Mutational analysis of a nanobody modelled against a halobacterial toxin-antitoxin protein

The starting design was a 122-residue nanobody (VHH) for which modelling found no reliable placement on its target, the cytotoxic translational repressor of a toxin-antitoxin stability system from Halobacteria. Every structure described here, and every gain, loss or lack of effect, was computed rather than measured.

Target sequence: MSEEWTWQLRAPAKRTYDDLDEHARSRITDKLDDIVTDRWRDPDDYLEPLTGAPHSKLRIGQFRLGAECDHDDQVLDIYTIERRGGAYKPGDD

Starting design: QVQLQESGGGLVQAGGSLRLSCAASGNTSSIRLMGWYRQAPGKEREFVAGITRSRSTRYADSVKGRFTISRDNAKNTVYLQMNSLKPEDTAVYYCAVRALISGVNLGSYYYWGQGTQVTVSS

Here is the predicted structure of the unmutated complex.
Amino acid sequence: MSEEWTWQLRAPAKRTYDDLDEHARSRITDKLDDIVTDRWRDPDDYLEPLTGAPHSKLRIGQFRLGAECDHDDQVLDIYTIERRGGAYKPGDD
Amino acid sequence: QVQLQESGGGLVQAGGSLRLSCAASGNTSSIRLMGWYRQAPGKEREFVAGITRSRSTRYADSVKGRFTISRDNAKNTVYLQMNSLKPEDTAVYYCAVRALISGVNLGSYYYWGQGTQVTVSS
């Protein structure tokens, strides 16, 4: 079969995801589906590496996800889900 | 855990129409995304159209305006209405779904049908 990218919420992210309301859960899963099915861009293109962070960050609406791409298996791994603060901007401490 | 049964392929003259159907069975409550891909001989498989549970749709540029995807969530069935067919649409059309598999992790995985041939003659 032709191989497509997939995504996975690892246990920490899944625990946070399970506590979200249905709208928030659907926004996250819908966007992750969009990212891994985008034929024009590698999922890596959606990730923002941050200095000192253990994982890259991925923005979905009011959420910021800690994520990494596994290119060998073509999996977008999600390790954390955090709700963003209102005025947060890239580059803030 | 998800089985897909495609139907509706065949031979049609250019300018004609076909309607593809794909019924999903098994663990259908886990299905998030349903869609269609196609592969012509000697070419890579390409995205054709997709539809979410909330019926948001996406189309490849080459088919936009001619093809319409829809789904019946109660029947777990996705449809592709193909109008104004061109010889360039000739391909094997694959039904695909993305389903959530829950365990320690939550993952989204593709399941694929066997494909149905669409041949558009000039």
């Amino acid at each position: 079969m032709s191989e497509e990218w997939t995504w996975q919420l690892r246990a920490p992210a899944k625990r946070t995801y399970d506590d979200l309301d249905e709208h928030a859960r659907s926004r996250i899963t819908d966007k992750l589906d969009d990212i891994v099915t985008d034929r024009w861009r590698d999922p890596d293109d959606y990730l923002e590496p941050l200095t000192g962070a253990p994982h890259s960050k991925l923005r979905i609406g009011q959420f910021r996800l800690g994520a990494e791409c596994d290119h060998d298996d073509q999996v977008l791994d999600i390790y954390t889900i955090e709700r963003r603060g209102g005025a947060y901007k890239p580059g803030d401490d | 855990q998800v089985q897909l049964q495609e139907s509706g392929g065949g031979l049609v003259q250019a300018g004609g129409s076909l309607r593809l159907s794909c019924a999903a069975s098994g663990n259908t409550s886990s299905i998030r995304l349903m869609g269609w891909y196609r592969q012509a001989p000697g070419k890579e498989r390409e995205f054709v159209a997709g539809i979410t549970r909330s019926r948001s749709t996406r189309y490849a540029d080459s088919v936009k305006g001619r093809f319409t995807i829809s789904r019946d969530n109660a029947k777990n069935t996705v449809y592709l209405q193909m109008n104004s067919l061109k010889p360039e649409d000739t391909a094997v059309y694959y039904c695909a779904v993305r389903a959530l598999i829950s365990g320690v992790n939550l993952g989204s995985y593709y399941y694929w049908g066997q494909g149905t041939q669409v041949t558009v003659s000039s």

Residues were numbered sequentially along each chain, not by an antibody scheme. Each candidate carried one mutation in the nanobody and was compared with the working design, the best obtained up to that point.

1. The CDR3 mutation L100->F was predicted to be deleterious. It exchanged a branched aliphatic side chain for a larger aromatic one, but neither version had a dependable pose, so no contact could account for the difference. L100 was kept.

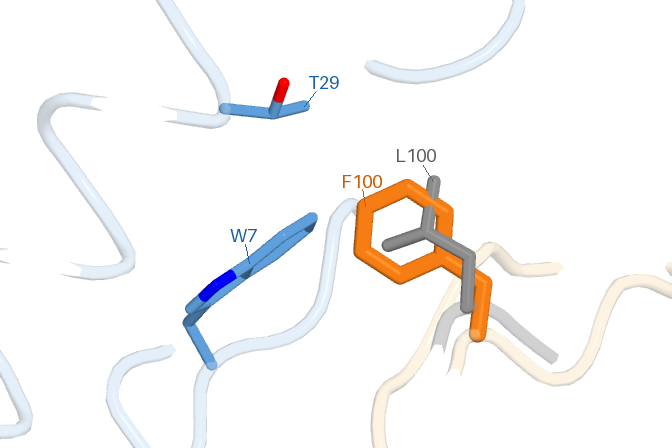
L100->F near target W7 and T29, with the old side chain in gray, the new one in orange and target residues in blue. Each close-up shows one of several predicted models, with close polar atoms joined by dashes; only those that persist from model to model count as bonds in the text.

2. With R58->A in CDR2, predicted binding was essentially unchanged. Removing the long, positively charged side chain left the nanobody's placement as uncertain as before, which revealed little about the position. The starting sequence remained the working design.

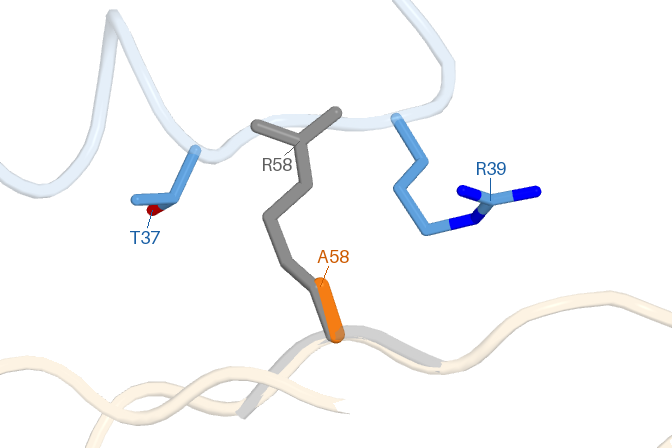
R58->A near target T37 and R39, with the old binder laid onto the new pose.

3. L33->I in CDR1 outperformed the working design in silico. The nanobody now had a defined pose, in which I33 packed against D33 in a helix of the target. The two side chains are equally large and similarly hydrophobic, so the earlier branching of isoleucine may have suited the local backbone or packing. The mutation was carried forward.

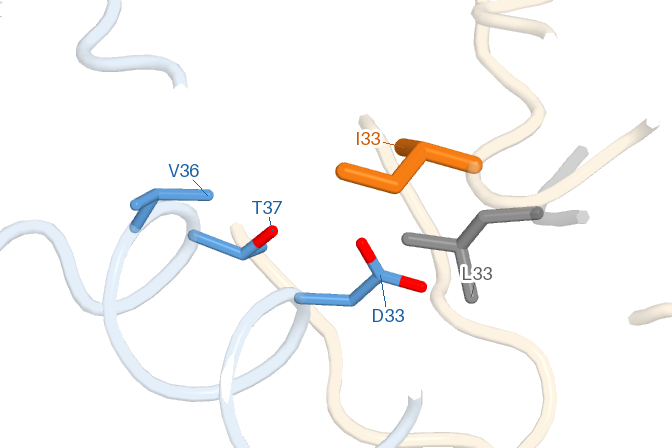
L33->I with target D33, V36 and T37.

4. L106->Q in CDR3 greatly reduced predicted binding. Leucine had packed among target W7, L9, K14 and Y17, while its backbone hydrogen-bonded to that of L9. With glutamine, no reliable pose remained. A polar amide was probably a poor occupant for this largely hydrophobic site, and the candidate was discarded.

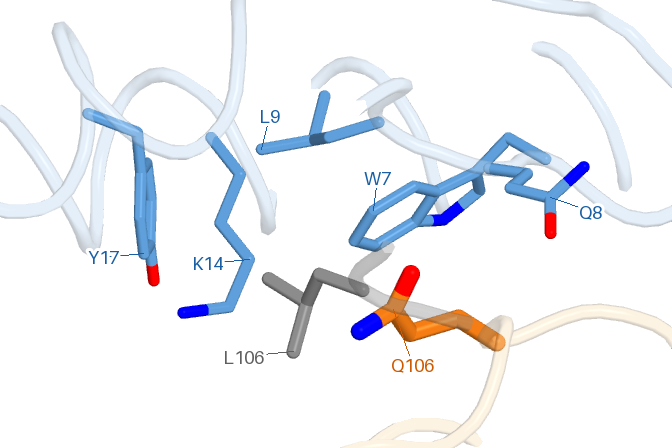
L106->Q with target W7, Q8, L9, K14 and Y17, the variant laid onto the earlier design's pose.

5. L106->V was predicted to be strongly deleterious. Valine preserved the hydrophobic character of the position, yet the pose again became uncertain. Its shorter side chain presumably could not fill the space among target W7, L9, K14 and Y17, suggesting that reach and shape mattered as well as hydrophobicity. Leucine stayed.

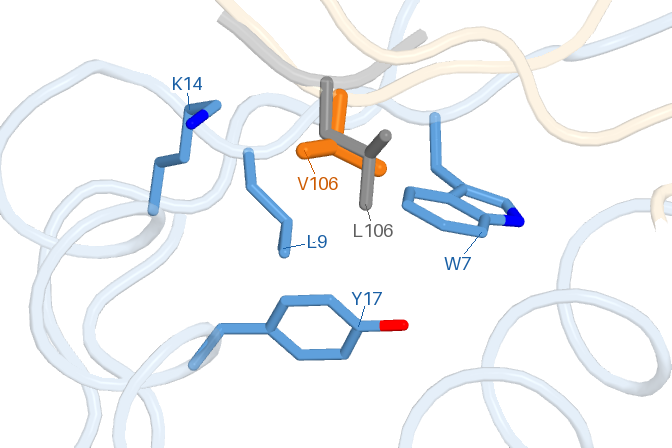
L106->V with target W7, L9, K14 and Y17.

6. The candidate bearing N105->D in CDR3 underperformed in silico. Asparagine had hydrogen-bonded to target Q8 and the backbone of A11, and had packed against Q8 and R10. Aspartate, though nearly identical in shape, gave no settled pose and was not adopted. The cost of shielding a negative charge from water may have outweighed any attraction to R10, but the contacts did not establish this.

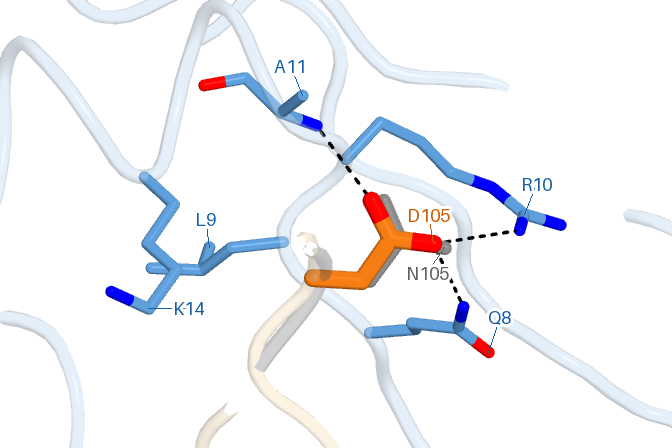
N105->D with target Q8, L9, R10, A11 and K14.

7. Predicted binding was reduced by S54->A in CDR2. The serine had hydrogen-bonded to target D34, whereas alanine only rested against D30. Binder R58 gained a hydrogen bond to the backbone of target T37, but binder R32 lost its packing on T29 and binder Y110 its hydrogen bond to E4. A hydroxyl seemed better suited than a methyl to this acidic stretch of helix, and S54 was retained.

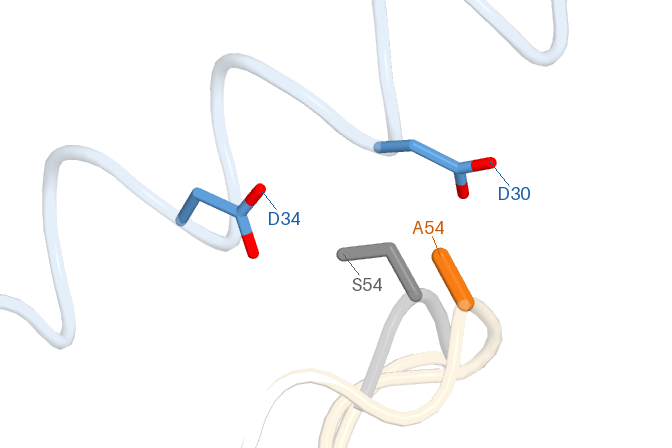
S54->A with target D30 and D34.

8. Y109->K in CDR3 was predicted to be beneficial. Neither residue touched the target consistently, and the only new contact lay elsewhere, between binder W112 and target M1. The contacts therefore offered little explanation, although an added positive charge may have complemented the acidic target at a distance. This candidate became the working design.

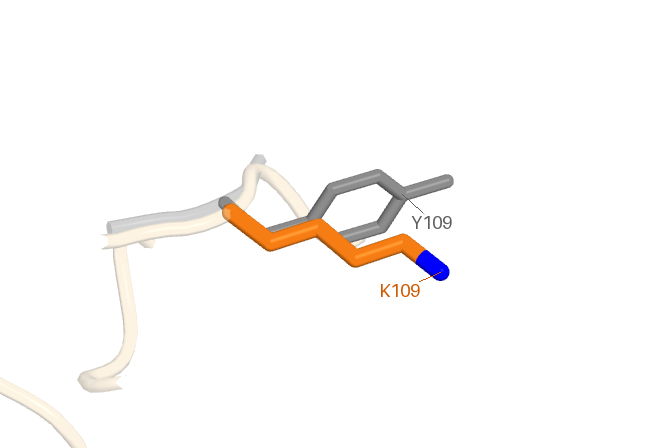
Y109->K, with no target residue close enough to be drawn.

9. L106->Q, now introduced alongside K109, underperformed by a wide margin in silico. As before, the leucine's packing among target W7, L9, K14 and Y17 and its backbone bond to L9 gave way to an unresolved pose. The gain at position 109 had evidently not relieved the dependence on L106, which was kept.

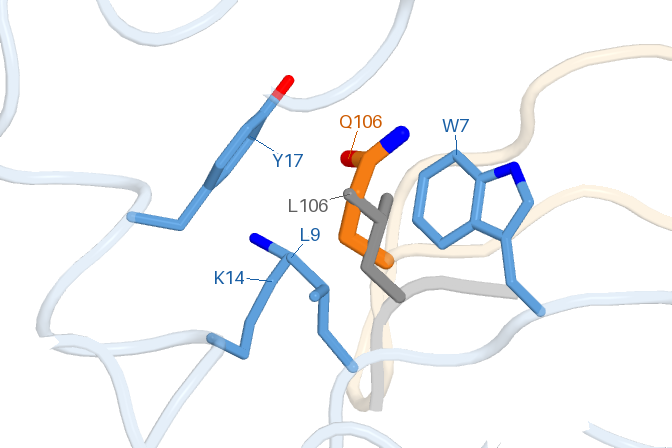
L106->Q with target W7, L9, K14 and Y17.

10. The modelled interface deteriorated sharply with S102->I in CDR3. Serine had hydrogen-bonded to target K14, which isoleucine merely grazed. More distant contacts also disappeared, as binder R32, T52 and S54 lost their interactions with target T29, T37 and D34, respectively. A bulky nonpolar residue, unable to accept a hydrogen bond from lysine, may have disturbed the seating of the whole nanobody. The mutation was rejected.

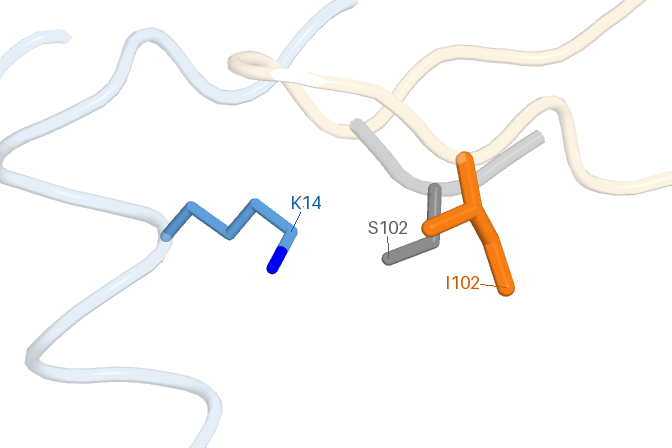
S102->I with target K14.

11. G103->P in CDR3 caused a large fall in predicted binding. Glycine had made only marginal contact with target K14, yet proline left the complex without a reliable pose. The likely cause was conformational, since glycine permits backbone angles that the proline ring forbids, and the loop may have needed them to present L106. Glycine remained.

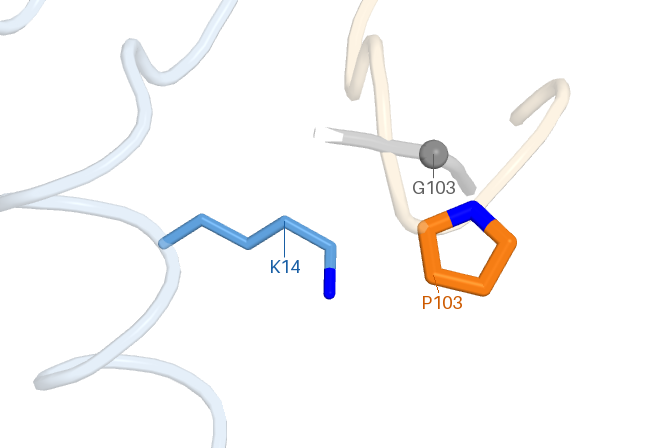
G103->P near target K14, the variant laid onto the earlier design's pose.

12. S108->T in CDR3 improved predicted binding. Serine had made no persistent contact, whereas threonine hydrogen-bonded to T6 in a strand of the target. Binder R98 ceased to pack on T6, and binder W112 on M1. Threonine keeps the hydroxyl while favoring an extended backbone, which may have helped align CDR3 with the strand. T108 entered the working design.

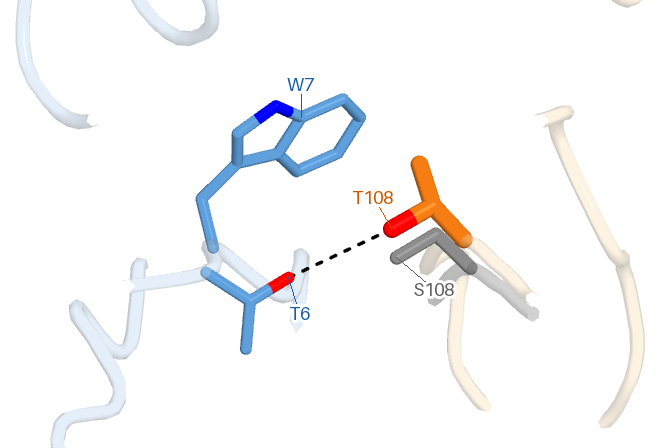
S108->T with target T6 and W7.

13. N105->W was predicted to be neutral. Tryptophan gave up the hydrogen bonds to target Q8 and the A11 backbone but packed against Q8, R10 and A11, and binder V104 also came to rest on A11. The position evidently had room for a large uncharged residue, with added packing perhaps offsetting the lost bonds. Without a net gain, N105 was kept.

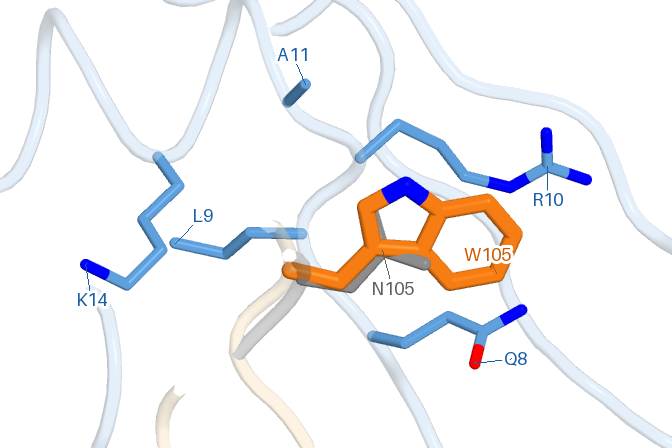
N105->W with target Q8, L9, R10, A11 and K14.

14. The modelled interface improved with R98->Y in CDR3, and the pose shifted. Arginine had hydrogen-bonded to the backbone of target W5, whereas tyrosine bonded to target W7 and D33 and packed against D33, V36 and T37. Its ring and hydroxyl appeared to suit this mixed surface, linking strand and helix. In the new pose, framework Y37 hydrogen-bonded to target R39, framework F47 moved from E4 to R39, and binder R58 formed a salt bridge with D34. Binder R32 and I33 lost their packing on target T29 and D33, respectively. The mutation was adopted.

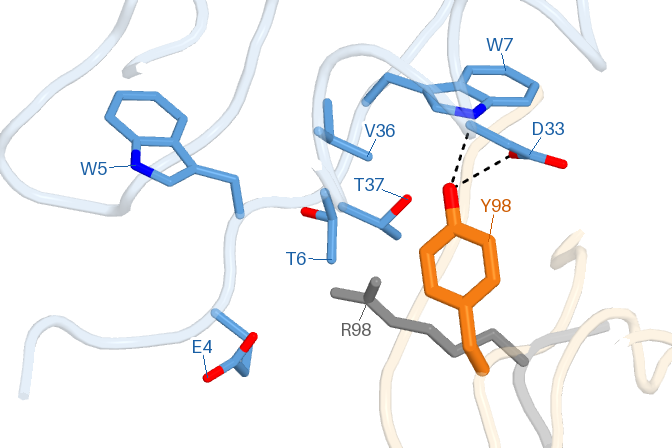
R98->Y with target E4, W5, T6, W7, D33, V36 and T37.

15. N105->S left predicted binding about the same. Serine preserved the hydrogen bond to target Q8 and the packing on Q8 and R10, but not the contacts with L9 and the A11 backbone. The salt bridge from binder R58 to target D34 also lapsed. Since both smaller and larger uncharged residues were tolerated here, the earlier penalty for aspartate plausibly reflected its charge. The working design was not altered.

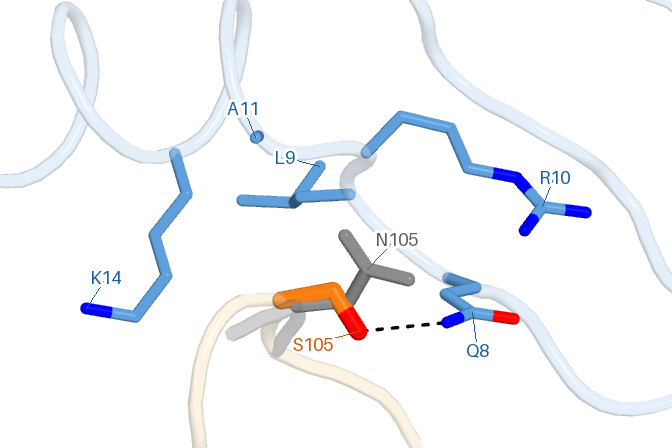
N105->S with target Q8, L9, R10, A11 and K14.

16. Y110->G in CDR3 was predicted to be highly deleterious. Tyrosine had lain against target E4 and T6, while glycine made no lasting contact. The pose shifted and binder I33 regained its packing on target D33, but hydrogen bonds were lost from binder Y98 to target W7 and D33 and from binder Y37 to R39. The ring of Y110 thus seemed to brace interactions beyond its own, and it was retained.

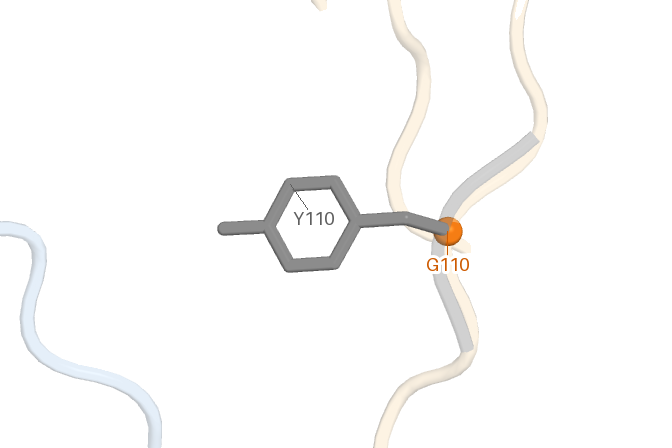
Y110->G, with the old binder laid onto the new pose and no target residue close enough to be drawn.

17. G107->I in CDR3 performed on a par with the working design in silico. Glycine had only brushed target W7 and Q8. Isoleucine packed against Q8, but binder N105 lost its packing on Q8 and L9, so one contact seemed to come at the expense of others. The mutation was not carried forward.

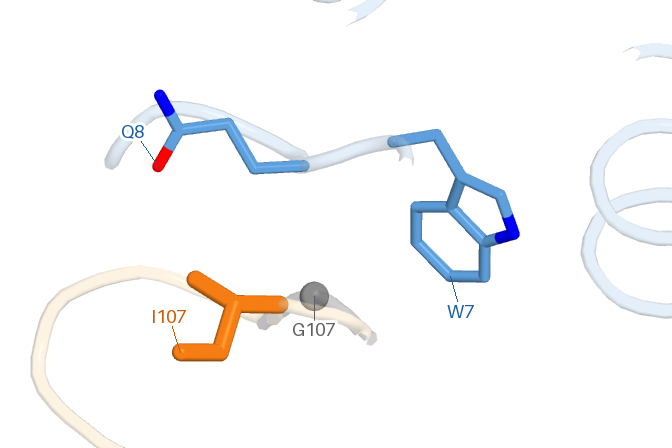
G107->I with target W7 and Q8.

18. Predicted binding was severely reduced by Y110->L. Leucine still packed on target E4 but no longer on T6. As with glycine, binder I33 returned to target D33 while the hydrogen bonds from binder Y98 to W7 and D33, and from binder Y37 to R39, were lost. Hydrophobic bulk alone appeared insufficient to replace the long, flat side chain of tyrosine, which was kept.

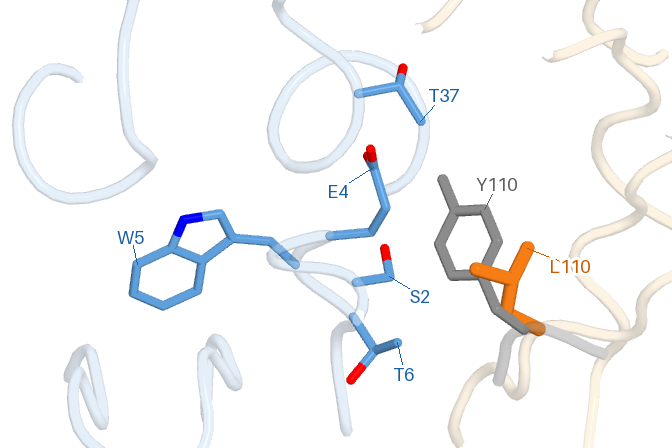
Y110->L with target S2, E4, W5, T6 and T37.

The best design overall was candidate 14, which combined L33->I, Y109->K, S108->T and R98->Y. It far outperformed the starting design in silico, and its interface was predicted with confidence.

Final design: QVQLQESGGGLVQAGGSLRLSCAASGNTSSIRIMGWYRQAPGKEREFVAGITRSRSTRYADSVKGRFTISRDNAKNTVYLQMNSLKPEDTAVYYCAVYALISGVNLGTKYYWGQGTQVTVSS

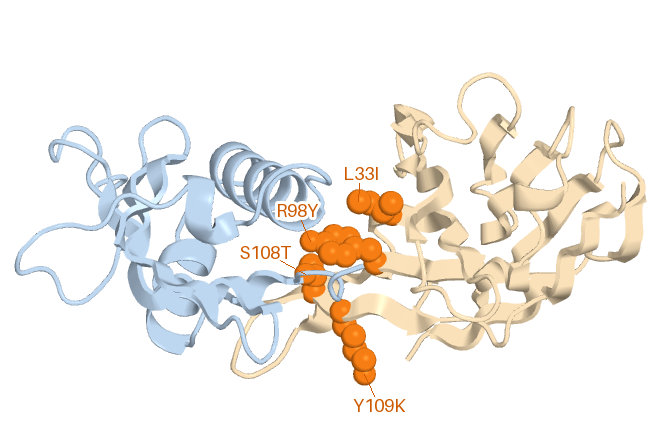
The whole final complex, with the target in pale blue, the binder in pale orange and the side chains that differ from the start as orange spheres.

Taken together, the predictions favored a binder that laid CDR3 along the target's T6 to L9 strand while engaging the acidic helix nearby. The strand was held by backbone hydrogen bonds from binder L106 to L9 and binder T108 to W7, with binder L100 also packing on W7. The favored side chains were leucine at 106, filling the site among target W7, L9, K14 and Y17; tyrosine at 98, bridging W7 and D33; tyrosine at 110, covering E4 and T6; and a beta-branched threonine at 108. On the helix, binder R32 paired with D30 and D33 and binder R58 with D34, consistent with a preference for positive charge, though neither was tested in the final pose. Framework Y37, R45 and F47 extended the interface to target M1, E4 and R39. Isoleucine at binder position 33 and lysine at 109 were favored despite making no steady contact in the final model.

The predictions also favored keeping the small polar serines at binder positions 54 and 102 and the flexible glycine at 103, whereas 105 and 107 accepted other uncharged residues without benefit. They argued against a polar or shorter residue at 106, loss of the tyrosine at 110, hydrophobic bulk at 102 and proline at 103, and less strongly against aspartate at 105, alanine at 54 and, on the evidence of uncertain poses alone, phenylalanine at 100.